Interviewer: The target is phosphoribosyl-ATP pyrophosphatase from Eubacteriales: MNQNNVIKDLYEIIEDRKINPGENSYTSYLFEKGLDKILKKVGEECSEVIIGSKNNNKNEIIYEISDLIYHILVLMVEQNIKLEDIEKELSKRREKTGNKKPERIGVDKNS

The starting nanobody, numbered sequentially along its chain, is: DVQLVESGGGLVQPGGSLRLSCAASESYNISGNMAWYRQGPGEQRELVAVIERSGDLYYADSVKGRFTISRDNAKNMVYLLMSNLRPEDTAVYYCNRARSGPWGQGTQVTVSS

Folding the sequences together gives this model.
Amino acid sequence: MNQNNVIKDLYEIIEDRKINPGENSYTSYLFEKGLDKILKKVGEECSEVIIGSKNNNKNEIIYEISDLIYHILVLMVEQNIKLEDIEKELSKRREKTGNKKPERIGVDKNS
Amino acid sequence: DVQLVESGGGLVQPGGSLRLSCAASESYNISGNMAWYRQGPGEQRELVAVIERSGDLYYADSVKGRFTISRDNAKNMVYLLMSNLRPEDTAVYYCNRARSGPWGQGTQVTVSS
């Protein structure tokens, strides 16, 4: 298991900020403002990724992608979407890409 | 390779005011989410204020109504105007992008009679 712990740790911190709001927490502030504010931030950070990429500025791209990921995780917590839900969907897509013959699923039944 | 330099700190009496400045290098984009943080003696660094790209403002409850964050994109500067200062505001103050490092040296604010 390589880098999953960082994203999972961040998700859990964000989740805690919703359940246990803090006075000095920007994440708690986002939950207080609600879904429309969170969605606005996701859109803004996505635009920043595009701008950074057009300017060919690697450090800005890394920062803006990281900030976009943070706000997507906030959105996921707000909407009760777990990391496992995303992982399951992506794993499902990977299985389809690996074999055009889904009917061969019967082949691995006896494994 | 991104540089932010804090200045404007000093010794001030309770009830006094200071304006902190954060000078960004020309290559640093301050139009996004910029923030001030502070770290008191023996304490963890804490968020003080955020100015978002939209202009929306966030303040920690402990400073709300007393501190004002602002930005001048033309001068590539971020400011923190602190008024009605209290001894508990004593800290090293840092400017940075929200949720980001690395940290500069900061600027010391000491509120003492």
């Amino acid at each position: 298991m390589n880098q999953n712990n960082v994203i999972k740790d961040l998700y859990e911190i964000i989740e805690d900020r919703k359940i246990n709001p803090g006075e000095n927490s920007y994440t708690s502030y986002l939950f207080e403002k609600g879904l429309d504010k969170i969605l606005k931030k996701v859109g803004e950070e996505c635009s920043e990724v595009i701008i950074g990429s057009k300017n060919n500025n690697k450090n800005e791209i890394i920062y803006e992608i990281s900030d976009l990921i943070y706000h997507i995780l906030v959105l996921m917590v707000e909407q009760n979407i777990k990391l496992e839900d995303i992982e399951k969907e992506l794993s499902k897509r990977r299985e389809k890409t690996g074999n055009k013959k889904p009917e061969r699923i019967g082949v691995d039944k006896n494994s | 390779d991104v540089q932010l330099v804090e200045s404007g700190g000093g010794l001030v009496q309770p009830g006094g005011s200071l304006r902190l400045s954060c000078a960004a290098s020309e290559s640093y984009n301050i139009s996004g989410n910029m923030a001030w943080y502070r770290q008191g003696p023996g304490e963890q660094r804490e968020l003080v204020a955020v100015i978002e790209r939209s202009g929306d403002l966030y303040y920690a409850d402990s400073v709300k109504g007393r501190f004002t964050i602002s930005r001048d994109n033309a001068k590539n500067m971020v400011y923190l105007l602190m008024s009605n200062l209290r001894p508990e505001d004593t800290a090293v103050y840092y400017c940075n992008r929200a949720r980001s490092g690395p940290w500069g040296q900061g600027t010391q604010v000491t509120v003492s009679s």

Designer: Every structure and binding outcome discussed here is a computational prediction, not a measurement.

Interviewer: What do Leu57Ile and Tyr58Trp do in the binder's CDR2?

Designer: Predicted binding is improved, and this variant becomes the working design. Binder Tyr58 rests against target Tyr26 and Tyr29, and tryptophan keeps both while reaching the target's loop residues Asn24 and Ser25. Position 57 only grazes target Tyr29 with either side chain. The broader ring is the likelier source of the gain, though the edits come together.

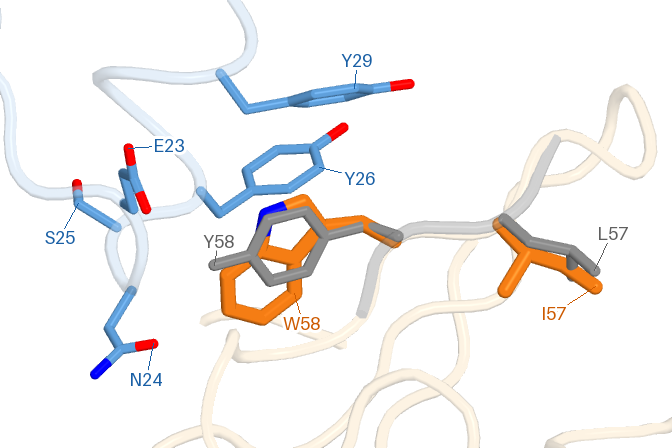
Tyr58Trp and Leu57Ile are shown with target Asn24, Ser25, Tyr26 and Tyr29, with old side chains gray, new ones orange and target residues blue. Dashes in these pictures mark polar contacts in a single prediction; only those that persist from model to model count as bonds in the text.

Interviewer: How about Asn29Val in CDR1 with Ala98Leu in CDR3?

Designer: Computed binding goes up, so both edits are kept. Binder Ala98 has no stable contact in the working design, whereas leucine lies against target Tyr26 and hydrogen-bonds through its backbone to target Tyr63. Val29 gives up asparagine's faint contacts with target Glu48 and Glu60, while neighboring binder Tyr28 settles against that Glu60. Better packing in either loop could be responsible.

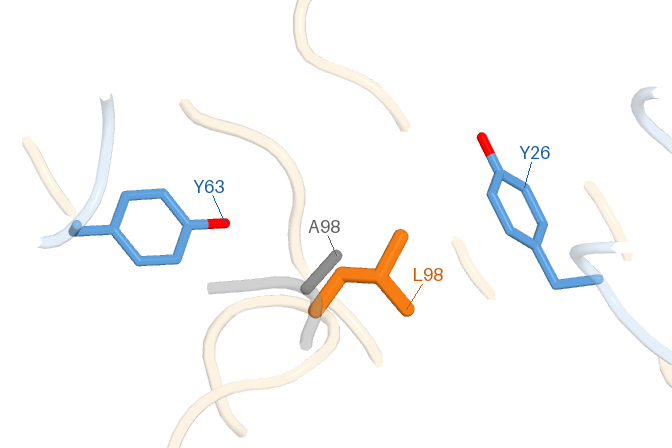
Ala98Leu is shown with target Tyr26 and Tyr63.

Interviewer: What happens with Arg53Tyr in CDR2 and Ser100Tyr in CDR3?

Designer: The variant underperforms in silico and is dropped. Binder Arg53 forms salt bridges with target Glu48 and Glu64. Tyrosine lies against target Glu44 and Glu48 but offers these acids no countercharge, which may explain the loss. At position 100, the larger ring finds only the partner serine already has, target Tyr63.

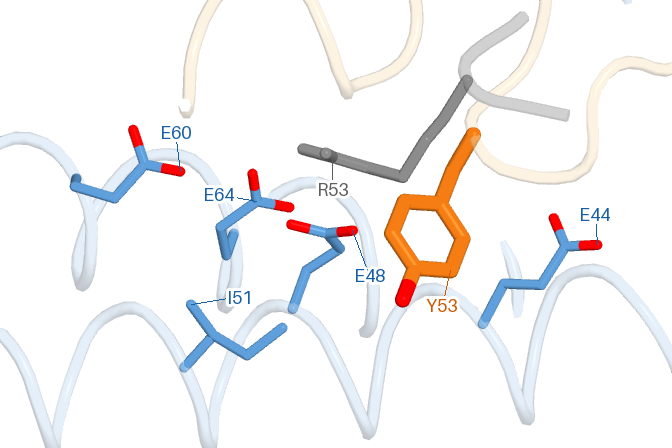
Arg53Tyr is shown with target Glu44, Glu48 and Glu64.

Interviewer: And Ser54Asp in CDR2 with Ser100Gly?

Designer: Predicted binding is essentially unchanged, and the working design stays as it is. Binder Ser54 only brushes target Lys40 and Glu44. Aspartate pairs with the lysine but sits near the glutamate, so attraction and repulsion may cancel. Glycine at 100 loses most of the contact with target Tyr63.

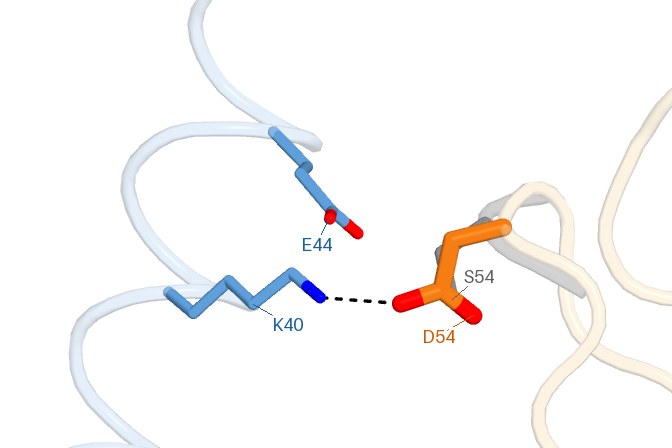
Ser54Asp is shown with target Lys40 and Glu44.

Interviewer: What comes of Tyr28Asn in CDR1 and Val50Arg in CDR2?

Designer: Computed binding goes down sharply, so neither is kept. Asn28 retains little of tyrosine's packing against target Glu60. Arg50 keeps valine's contact with target Tyr26 and adds target Tyr29, but two hydrogen bonds disappear: binder Asn33 to target Asp67, and binder Glu52 to target Tyr26. The long, charged side chain may disturb its neighbors, although the missing ring could matter too.

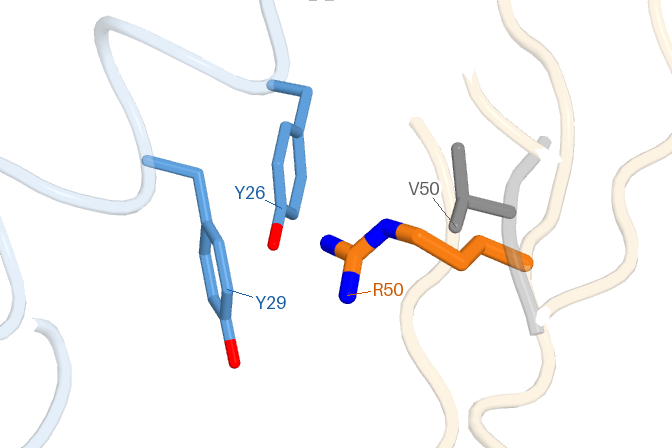
Val50Arg is shown with target Tyr26 and Tyr29.

Interviewer: How does the binder fare with Asp56Asn in CDR2 and Arg97Glu in CDR3?

Designer: It is far less likely to bind, by the model, and both edits are discarded. Binder Asp56 bridges target Lys37 and Lys40, while neutral asparagine hardly reaches Lys37. Glu97 touches target Tyr63 as arginine does, but brings negative charge toward an acidic helix, and binder Leu98 and Ser100 lose their contacts with that tyrosine. Either change in charge could be costly.

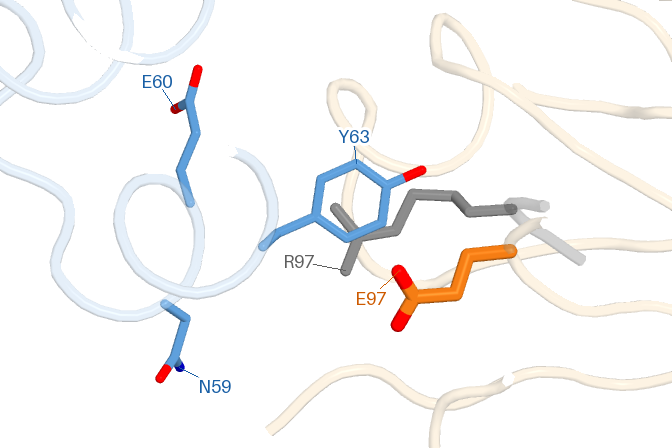
Arg97Glu is shown with target Asn59, Glu60 and Tyr63.

Interviewer: What about Glu52Met in CDR2 and Arg99Met in CDR3?

Designer: Predicted binding is greatly reduced, and the working design stands. Binder Glu52 hydrogen-bonds to target Tyr26 and pairs with target Lys37 and Lys41. Binder Arg99 pairs with target Asp67 and leans on target Tyr70. The variant cannot be placed reliably on the target, so its contacts are unknown, but methionine cannot replace any of those salt bridges.

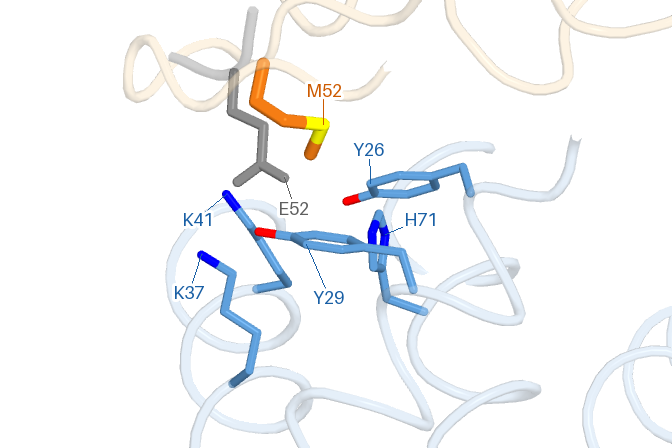
Glu52Met is shown with target Tyr26, Lys37 and Lys41.

Interviewer: What is the result of Tyr28His and Asn33Lys, both in CDR1?

Designer: The pair is computed to be unfavorable and is left out. His28 trades packing against target Glu60 for a hydrogen bond. Binder Asn33 hydrogen-bonds to target Lys41, Glu45 and Asp67, while lysine makes salt bridges with target Glu45, Glu64 and Asp67. These look attractive, so the contacts do not readily explain the result, though losing target Lys41 may matter.

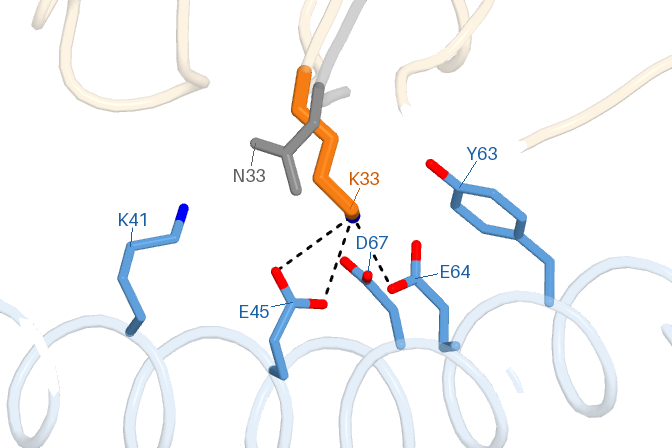
Asn33Lys is shown with target Lys41, Glu45, Glu64 and Asp67.

Interviewer: And Asn33Asp with Gly101Ser in CDR3?

Designer: This variant outperforms the working design in silico and replaces it. Asp33 exchanges asparagine's hydrogen bonds for a salt bridge with target Lys41, despite the like charge of nearby target Glu45. Position 101 has no lasting contact before or after. Binder Tyr28 adds packing against target Asn59 and Tyr63, and binder Val29 also meets Tyr63, while binder Leu98 and Ser100 lose their hold on it. The gain may reflect both the charge pair and closer CDR1 packing.

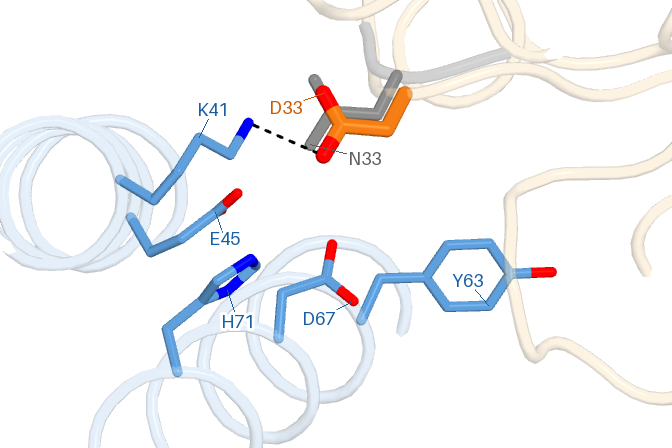
Asn33Asp is shown with target Lys41, Glu45 and Asp67.

Interviewer: What do Tyr28Ser and Asp33Thr do?

Designer: Computed binding drops steeply, and neither edit is carried forward. Serine loses all of binder Tyr28's packing against target Asn59, Glu60 and Tyr63. Threonine offers target Lys41 a hydrogen bond in place of a salt bridge. Binder Arg53 and Arg97 also lose their bridges to target Glu64 and Asp67, respectively, suggesting that the effects spread beyond CDR1.

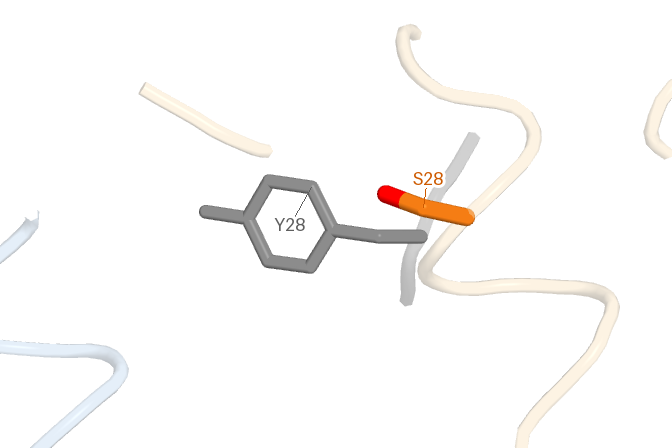
Tyr28Ser is shown with the old binder laid onto the new pose and no target residue near enough to draw.

Interviewer: How about Val29Tyr with Asp33Asn?

Designer: Predicted binding is reduced, so Val29 and Asp33 stay. The binder's new tyrosine finds no steady partner, whereas valine sits against target Tyr63. Asn33 hydrogen-bonds to target Lys41 and Glu45 but gives up the salt bridge, and binder Arg97 loses its pairing with target Asp67. This fits a preference for aspartate at 33 without isolating it.

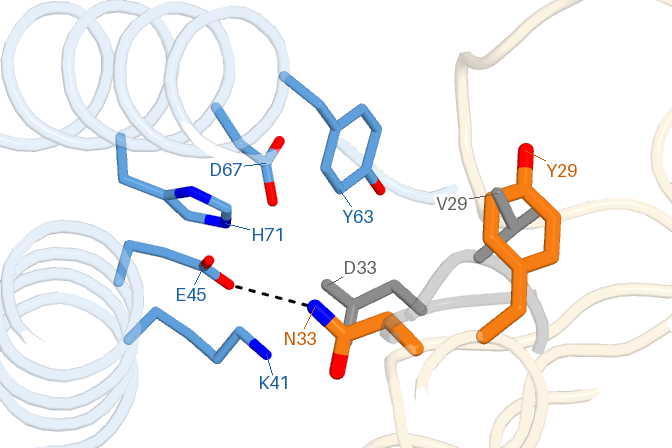
Asp33Asn and Val29Tyr are shown with target Lys41, Glu45, Tyr63 and Asp67.

Interviewer: What happens with Arg97Ser and Arg99Ser?

Designer: The variant underperforms by a wide margin in silico and is set aside. In the working design, Arg97 pairs with target Glu64 and Asp67, and Arg99 also pairs with Asp67. Ser97 hydrogen-bonds to target Tyr63, and Ser99 touches target Tyr63 and Asp67. Such short, neutral side chains apparently cannot stand in for the two arginines on this acidic surface.

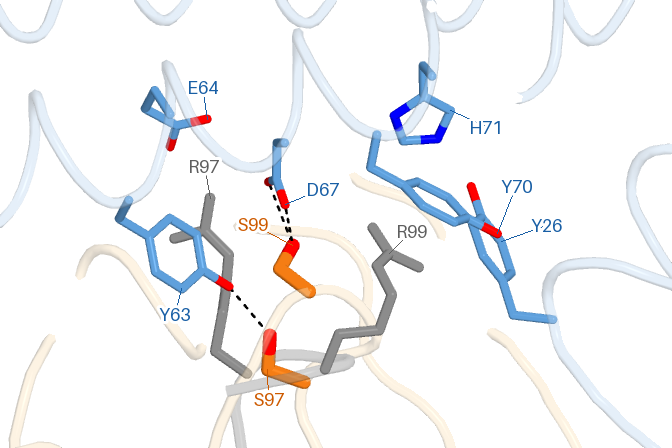
Arg99Ser and Arg97Ser are shown with target Tyr63, Glu64, Asp67 and Tyr70.

Interviewer: And Arg97Ile together with Leu98Ile?

Designer: That combination is computed to be strongly unfavorable and is not adopted. Ile97 preserves contact with target Tyr63 but loses the salt bridges to target Glu64 and Asp67. Ile98 keeps target Tyr26 and adds target Tyr70. The extra hydrophobic contact seems unable to repay the lost charge, though isoleucine's branching near the backbone could also strain the loop.

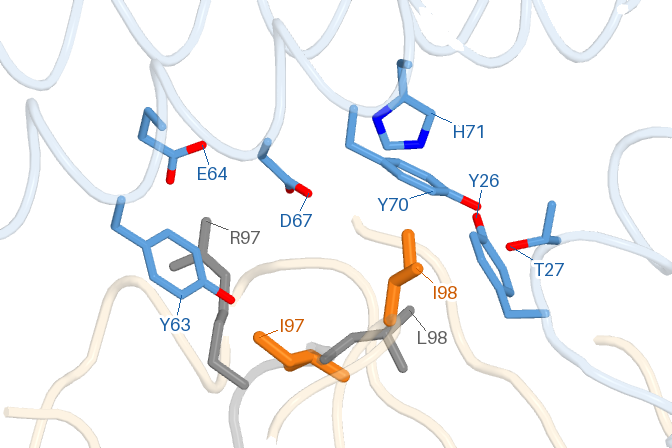
Leu98Ile and Arg97Ile are shown with target Tyr26, Tyr63, Glu64, Asp67 and Tyr70.

Interviewer: What follows from Tyr28Phe and Asp33Val?

Designer: Predicted binding is much reduced, leaving the working design in place. Phenylalanine covers target Asn59, Glu60 and Tyr63 just as tyrosine does, while valine only skims target Lys41 and Glu45. New hydrogen bonds from binder Glu26 to target Asn57 and Asn59 do not rescue the variant. The lost salt bridge at 33 is the more obvious suspect, but the edits are not separated.

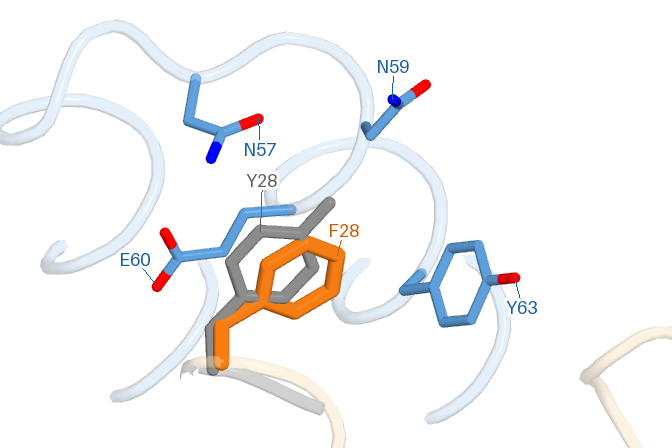
Tyr28Phe is shown with target Asn57, Asn59, Glu60 and Tyr63.

Interviewer: How do Tyr28Leu and Arg97Asn fare?

Designer: By the model, this variant is much less likely to bind, and it is dropped. Leu28 holds target Glu60 and Tyr63 but misses Asn59. Asn97 loses arginine's salt bridges and scarcely reaches target Tyr63. The binder also shifts on the target, with its Trp58 leaving target Ser25 and Tyr26, so the replaced residues may help set its orientation.

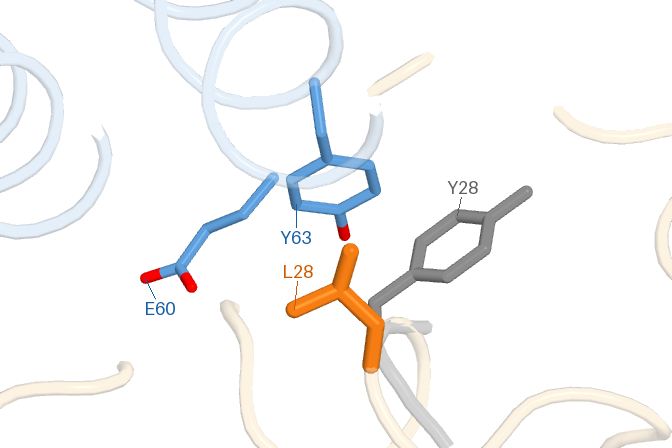
Tyr28Leu is shown with target Glu60 and Tyr63, with the old binder laid onto the new pose.

Interviewer: What about Asp33Ser with Ser100Asn?

Designer: Computed binding goes down markedly, and neither edit is kept. Ser33 makes a hydrogen bond to target Lys41 instead of a salt bridge, and binder Trp58 loses contact with target Ser25. Position 100 has no steady partner in either form, which points toward position 33 without proving it responsible.

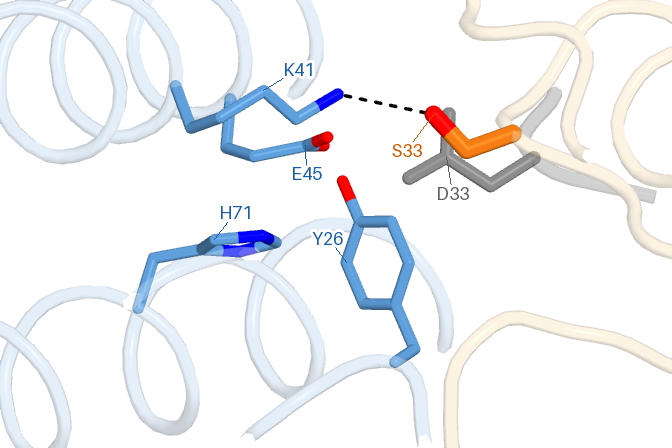
Asp33Ser is shown with target Tyr26, Lys41, Glu45 and His71.

Interviewer: Which design is best overall?

Designer: It is the working design carrying Asn29Val, Asn33Asp, Leu57Ile, Tyr58Trp, Ala98Leu and Gly101Ser. Its predicted binding is greatly improved over the start, and its interface is modelled with confidence. Its sequence is: DVQLVESGGGLVQPGGSLRLSCAASESYVISGDMAWYRQGPGEQRELVAVIERSGDIWYADSVKGRFTISRDNAKNMVYLLMSNLRPEDTAVYYCNRLRSSPWGQGTQVTVSS

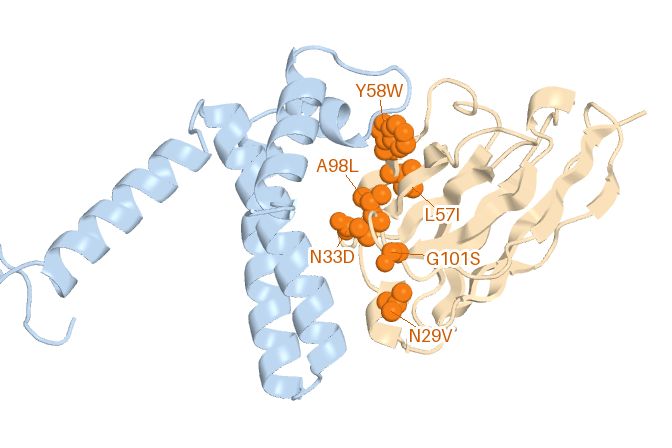
The whole complex is shown with the target pale blue, the binder pale orange and the side chains that differ from the start as orange spheres.

Interviewer: What does this target want from a binder?

Designer: The predictions favor matched charges. On the binder, acidic Asp33, Glu52 and Asp56 meet the target's patch of Lys37, Lys40 and Lys41, while Arg53, Arg97 and Arg99 meet its patch of Glu48, Glu64 and Asp67. They also favor aromatic and hydrophobic packing around the target's tyrosines: binder Trp58, Val50 and Leu98 against target Tyr26, and binder Tyr28 and Val29 against target Tyr63.

Because the edits come in pairs, preferences at single positions remain inferences. Still, the predictions argue against neutralizing or reversing those charges, shrinking binder position 28 or putting arginine at binder position 50. They give little reason to trade an existing salt bridge for extra surface contact.